How do you grip a small, mostly helical surface where greasy side chains sit right beside charged ones? A binder has to cover the hydrocarbon without leaving the polar groups cut off from both water and partners. That is the problem a Nif11 domain-containing protein from Lentisphaerota poses for the nanobody below.

Target sequence: MSAEIARAFCVRMMTDEDFRAALAGVRETAEIDKIMADEKYSFTKDDLNKVVGEVVGHKLEEGELEKLVCGFYEEQMASGNPDACKVVVEWIRNLK

Starting nanobody: QVQLQESGGGLVQAGGSLRLSCAASGRTSSLNIVGWFRQAPGKEREFVATIKLSSGSTYYTDSVKGRFTISRDNAKNTVYLQMNSLKPDDTAVYYCAAIRFKINLNTPPEFYAYWGQGTQVTVSS

In silico complex, binder last:
Amino acid sequence: MSAEIARAFCVRMMTDEDFRAALAGVRETAEIDKIMADEKYSFTKDDLNKVVGEVVGHKLEEGELEKLVCGFYEEQMASGNPDACKVVVEWIRNLK
Amino acid sequence: QVQLQESGGGLVQAGGSLRLSCAASGRTSSLNIVGWFRQAPGKEREFVATIKLSSGSTYYTDSVKGRFTISRDNAKNTVYLQMNSLKPDDTAVYYCAAIRFKINLNTPPEFYAYWGQGTQVTVSS
């Protein structure tokens, strides 16, 4: 159940630019928690690590998930917003 | 912001060959993986082949190994699928798809963000 929800979140992160922008546009992790609750995304960090590991083809190392997520925002960082992934990365680090 | 257009489909007799092209336009420099998928009537869309644009590494579904070759021309922003020894079972609409994110070469289609409109390949016996 939560693994299926984590998979849906990963698909959306990879395919929905507006969703990615909504996550990056907040000022603090509590706002991301509200977005997750409104969207009914409930999963563990372990669920997320397993799905992402399947997608990239290896077991994730410490810190790797954060780097991969920040990669979604490279264009924004290059175009004058170097902190574009900061709040999303902090949210990932705190995910239980 | 990336558009994909397939071409090269058509009608061919069994044993024949076709070469499909997938031309990318827009913000193409960030594309990482391009793949070919196909869908026959009444069946689910299935993976055919992928290529990593940076390295040229390839992966094929078993039913096309030795018959199909995926290749790239990064200067033209185009990926090709050379299809040899075609069989009636290869009849399908062929789609190219792309993703900017680094992924496993046989990743399921739902993770691909950009899709072409498809090109029909029909192999007659």

All structures and binding outcomes here are computed, and none is measured. Numbering runs sequentially along each chain, not by an antibody scheme, and residues belong to the nanobody unless marked as the target's. Each step alters the best design so far, called the parent, and is compared with it.

## Step 1: Position 110

Q: What happens when E110Q removes a negative charge from the CDR3 loop?

A: The change is computed to be unfavorable, so the parent stays. E110 forms a salt bridge with target R7 and rests against target V11. Glutamine has a similar shape but no charge, which suggests the ion pair matters, although the variant cannot be placed reliably.

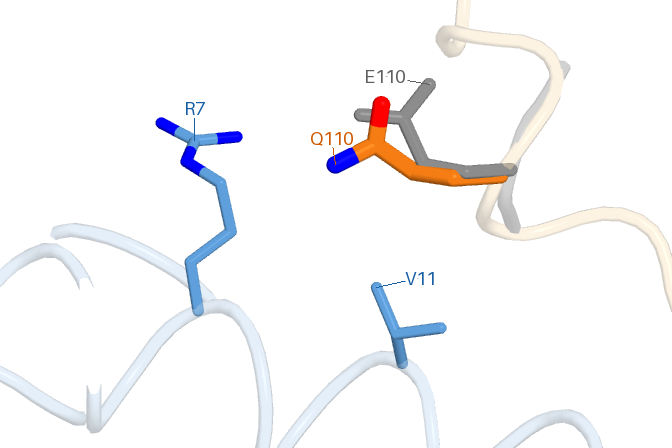
E110Q beside target R7 and V11, with the old side chain gray, the new one orange and target residues blue. These views use one predicted model apiece and draw its polar contacts as dashes; the text counts only contacts that most of the models share.

## Step 2: Positions 103 and 107

Q: How does CDR3 respond to two new charges, I103R and T107D?

A: A much weaker binder is expected, and both are dropped. I103 lies against target V55, while T107 hydrogen-bonds to that valine's backbone. Charges beside this nonpolar spot may be costly, but the new binding geometry is uncertain and neither change can be blamed alone.

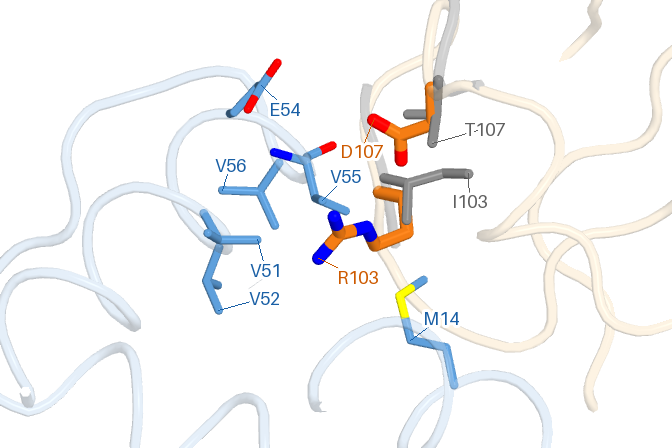
I103R and T107D overlaid on the parent's pose, near target M14, E54, V55 and V56.

## Step 3: Position 111

Q: What does F111S, a small polar residue for a CDR3 ring, do?

A: It is computed to be strongly unfavorable and is discarded. F111 nestles among target R7, C10, V11, M14 and V55. Serine probably leaves that largely hydrophobic patch uncovered, and no dependable binding arrangement emerges.

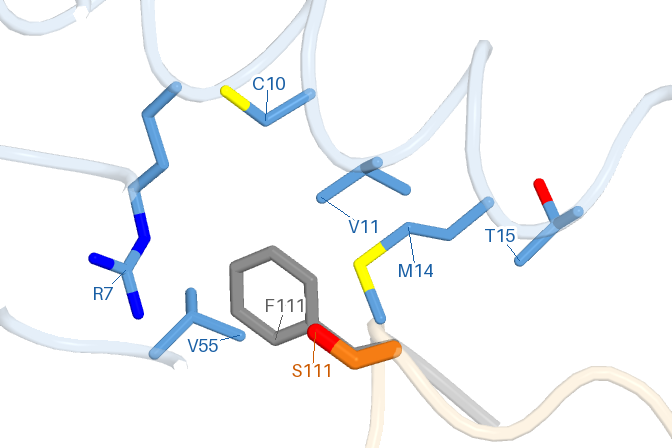
F111S overlaid on the parent's pose, among target R7, C10, V11, M14 and V55.

## Step 4: Position 113

Q: And if A113Q puts a longer, polar side chain near the end of CDR3?

A: This variant is expected to be a much stronger binder and becomes the parent. Alanine simply touches target T15, whereas glutamine leans on target M14 and hydrogen-bonds to its backbone and to target Q76.

Elsewhere, R27 and R100 give up their salt bridges to target E75. R27 now hydrogen-bonds to the backbone of target Q76, and R100 lies against that glutamine, bonding to it through its own backbone. The new network apparently outweighs the lost ion pairs.

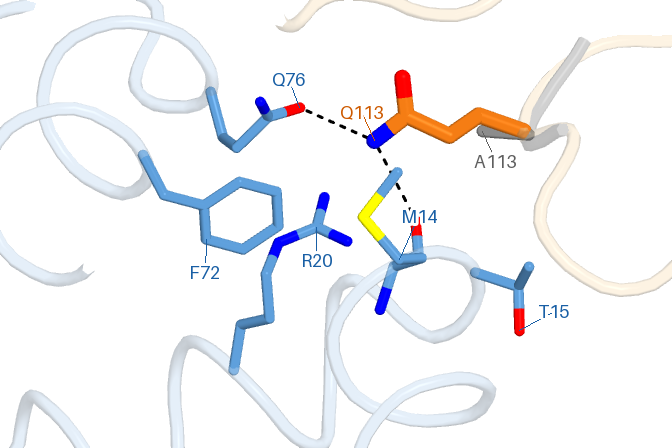
A113Q with target M14, T15, R20, F72 and Q76.

## Step 5: Positions 103 and 104

Q: What comes of pairing I103V with N104L in CDR3?

A: Together they are computed to be favorable, and both carry forward. V103 keeps isoleucine's contact with target V55. L104 preserves asparagine's backbone-to-backbone hydrogen bond with that valine and adds packing against target V56 and G57. The extra nonpolar contact is a plausible cause, but neither change is tested alone.

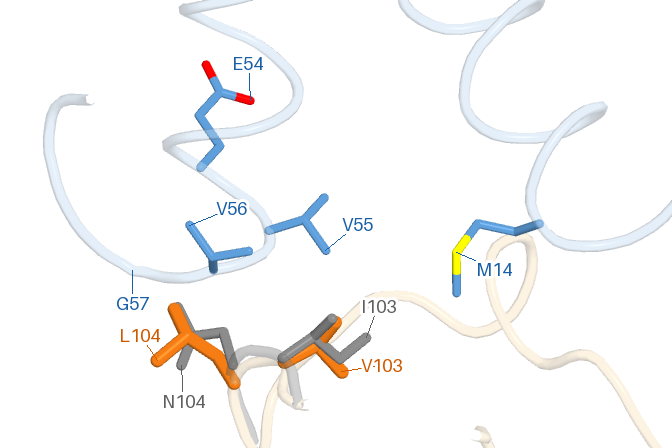
I103V and N104L near target M14, V55, V56 and G57.

## Step 6: Positions 100 and 113

Q: How do R100L and Q113D, which make CDR3 more negative, fare?

A: The pair is computed to be highly unfavorable, leaving the parent in place. R100 contacts target E75 and Q76, and Q113 links target M14 and Q76. Aspartate may be too short for that link, and leucine may suit the polar neighborhood poorly. With no trustworthy placement and two changes at once, the cause stays open.

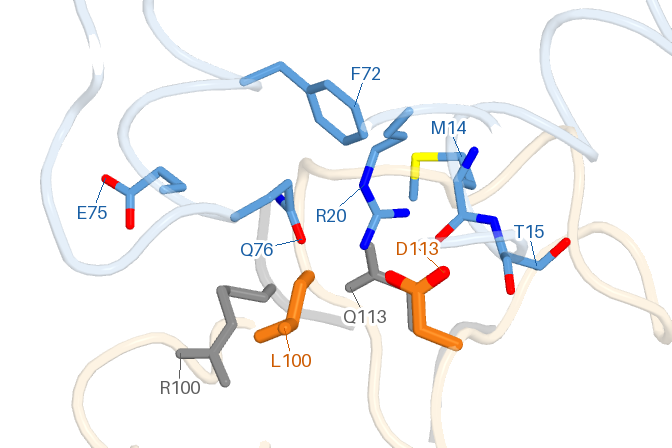
R100L and Q113D overlaid on the parent's pose, near target M14, E75 and Q76.

## Step 7: Position 52

Q: Does K52R, exchanging positive residues in CDR2, make a difference?

A: Yes, a stronger binder is expected, and R52 joins the parent. Neither lysine nor arginine touches the target consistently, so the contacts do not explain the gain.

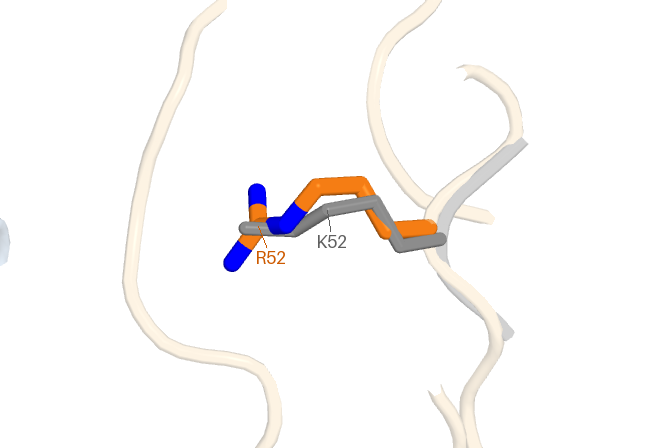
K52R, with no target residue near enough to draw.

## Step 8: Positions 101 and 108

Q: What follows when F101M and P108L replace two CDR3 rings with open chains?

A: The result is expected to be a far weaker binder and is set aside. In the parent, F101 sits against target L68 and F72, while P108 only grazes target R7. The variant's position is unresolved, and lost aromatic packing, an altered loop shape or both could be responsible.

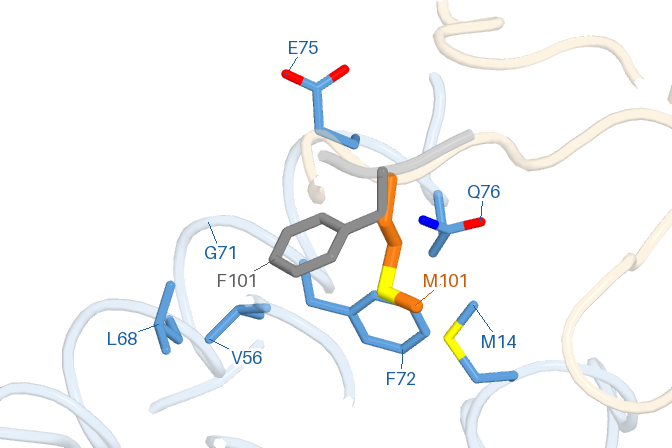
F101M overlaid on the parent's pose, near target M14, L68 and F72.

## Step 9: Position 111

Q: How does a polar aromatic ring, F111H, compare with phenylalanine?

A: Histidine is computed to be very unfavorable, so F111 stays. Its packing around target C10, V11, M14 and V55 gives way to an uncertain fit. A ring alone seems insufficient, perhaps because histidine is smaller and its nitrogens need polar partners.

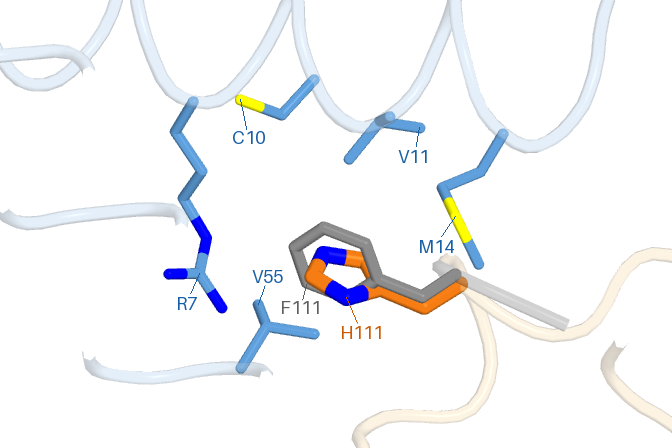
F111H overlaid on the parent's pose, among target R7, C10, V11, M14 and V55.

## Step 10: Position 108

Q: What does P108A do on its own?

A: It is expected to give a much weaker binder, and proline is retained. P108 merely brushes target R7, yet the alanine variant has no well-defined placement. Direct contact hardly explains this. Proline restricts the backbone, so it may hold CDR3 in shape.

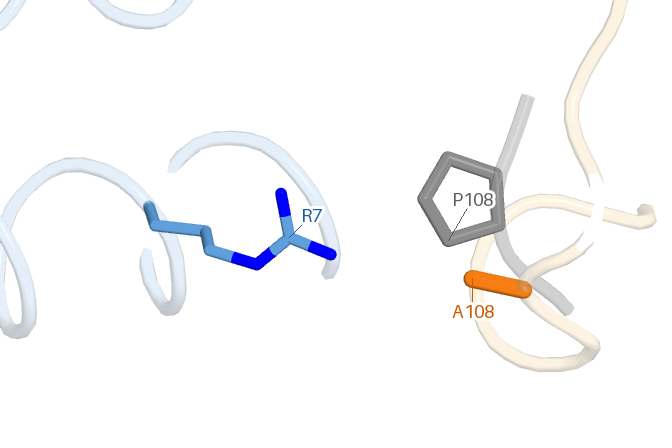
P108A beside target R7.

## Step 11: Position 30

Q: What is the effect of S30R, a new positive charge in CDR1?

A: The change is computed to be roughly neutral and is not kept. Serine scarcely reaches target E75, while arginine lies against it and forms a salt bridge. The cost of shedding water and ordering a long side chain may cancel that attraction.

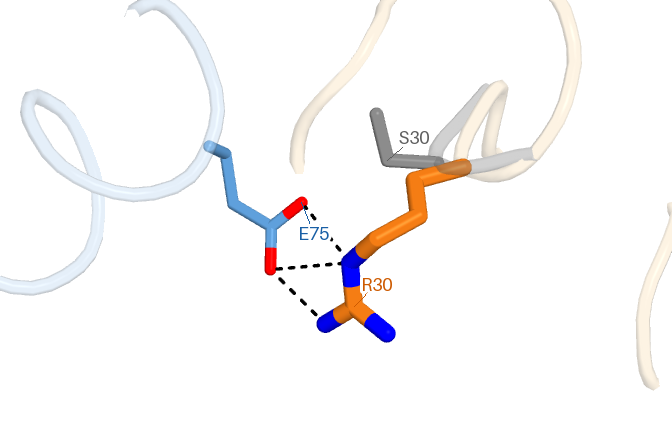
S30R beside target E75.

## Step 12: Position 111

Q: What about F111L, which is hydrophobic but not aromatic?

A: A far weaker binder is expected, and the parent stands. Leucine keeps no lasting contact with the patch that phenylalanine covers, and neighboring E110 loses its packing against target V11. Taken with serine and histidine, this suggests the site needs a large, flat, nonpolar group.

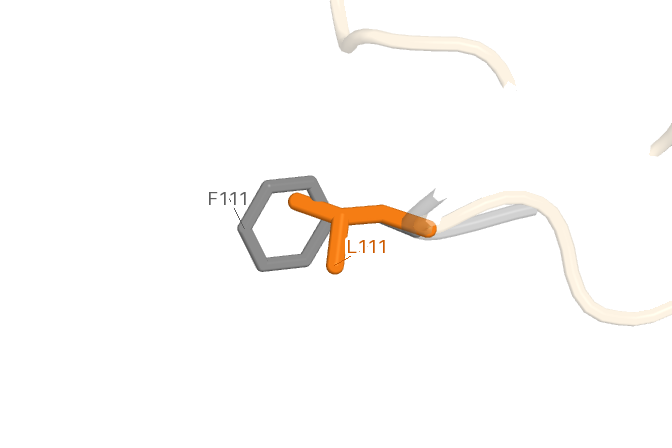
F111L with the parent overlaid on the variant's pose, and no target residue near enough to draw.

## Step 13: Position 101

Q: How does the same swap play out as F101L?

A: It is computed to be strongly unfavorable and is rejected. Phenylalanine touches target L68 and F72, whereas leucine touches target M14 and F72. The starting design's F101 has those same partners as leucine, so losing the broad aromatic face may matter more than the shift in neighbors.

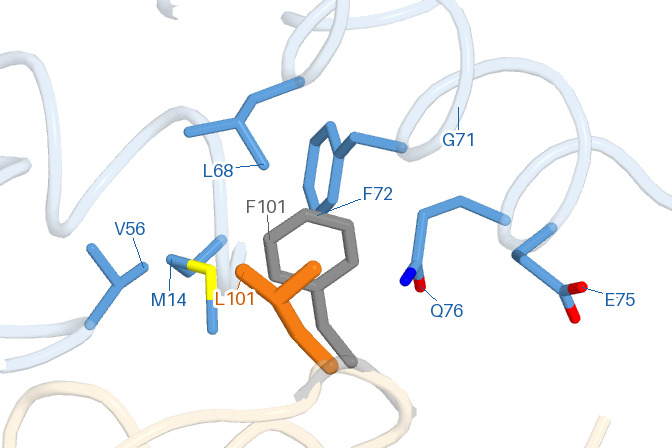
F101L near target M14, V56, L68 and F72.

## Step 14: Position 99

Q: What happens when I99Y adds a ring early in CDR3?

A: The variant is expected to be a much weaker binder, so I99 remains. Isoleucine rests on target M14. Tyrosine may be too bulky there, though the new complex is too uncertain to show a clash.

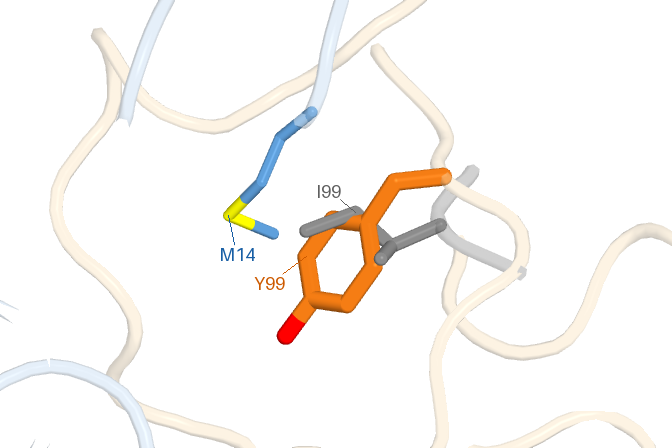
I99Y beside target M14.

## Step 15: Positions 103 and 108

Q: Where do V103I, restoring the original residue, and P108E lead?

A: The combination is computed to be very unfavorable, and neither is adopted. The parent's V103 contacts target V55 and its P108 skims target R7, but the variant's contacts cannot be assigned. Earlier parents accommodate I103, and P108A alone is costly, so losing proline is the likelier, though unproven, cause.

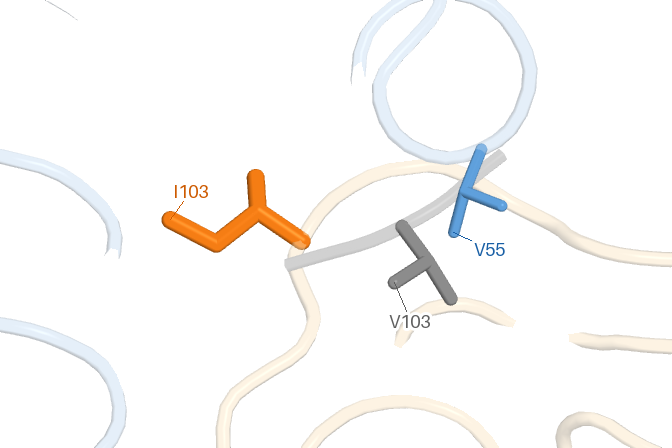
V103I overlaid on the parent's pose, beside target V55.

## Step 16: Position 104

Q: How does L104Y, a larger side chain in mid-CDR3, fare?

A: A weaker binder is expected, and leucine stays. Tyrosine retains the backbone hydrogen bond to target V55 and the contact with target G57, but no longer packs against target V56. That missing contact may account for the decline.

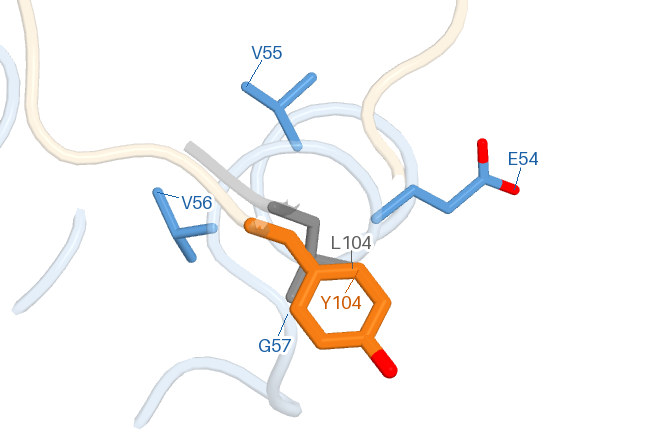
L104Y with target E54, V55, V56 and G57.

## What this target wants

The best design carries K52R, I103V, N104L and A113Q, and is expected to be a much stronger binder than the start.

Final nanobody: QVQLQESGGGLVQAGGSLRLSCAASGRTSSLNIVGWFRQAPGKEREFVATIRLSSGSTYYTDSVKGRFTISRDNAKNTVYLQMNSLKPDDTAVYYCAAIRFKVLLNTPPEFYQYWGQGTQVTVSS

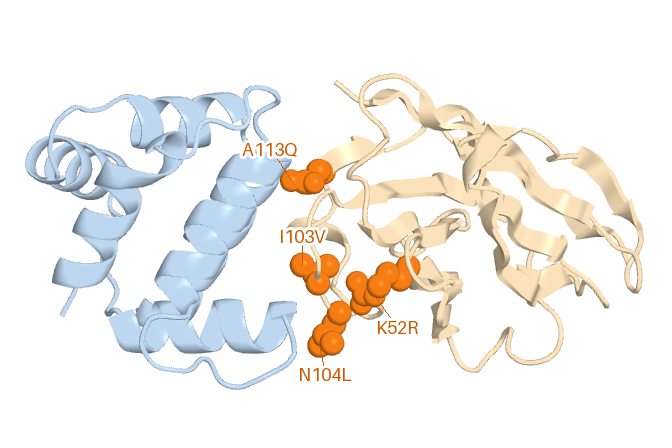
The whole final complex, with the target pale blue, the nanobody pale orange and side chains that differ from the start as orange spheres.

The predictions favor a hydrophobic core built from CDR3. Phenylalanine is preferred at 111, against target C10, V11, M14 and V55, and at 101, against target L68 and F72. Aliphatic I99, V103 and L104 cover target M14, V55 and V56, respectively.

Around that core, they favor well-placed polar groups: E110 paired with target R7, and Q113 linking target M14 and Q76, with R27 and R100 also engaging that target glutamine. They also prefer proline at 108, possibly for loop shape, and arginine at 52, for reasons the contacts do not reveal.

They argue against smaller or more polar replacements for the phenylalanines, tyrosine at 99 or 104, and removing the proline or the charge at 110. The pairs I103R with T107D and R100L with Q113D are disfavored too, and an added salt bridge to target E75 brings no clear predicted gain.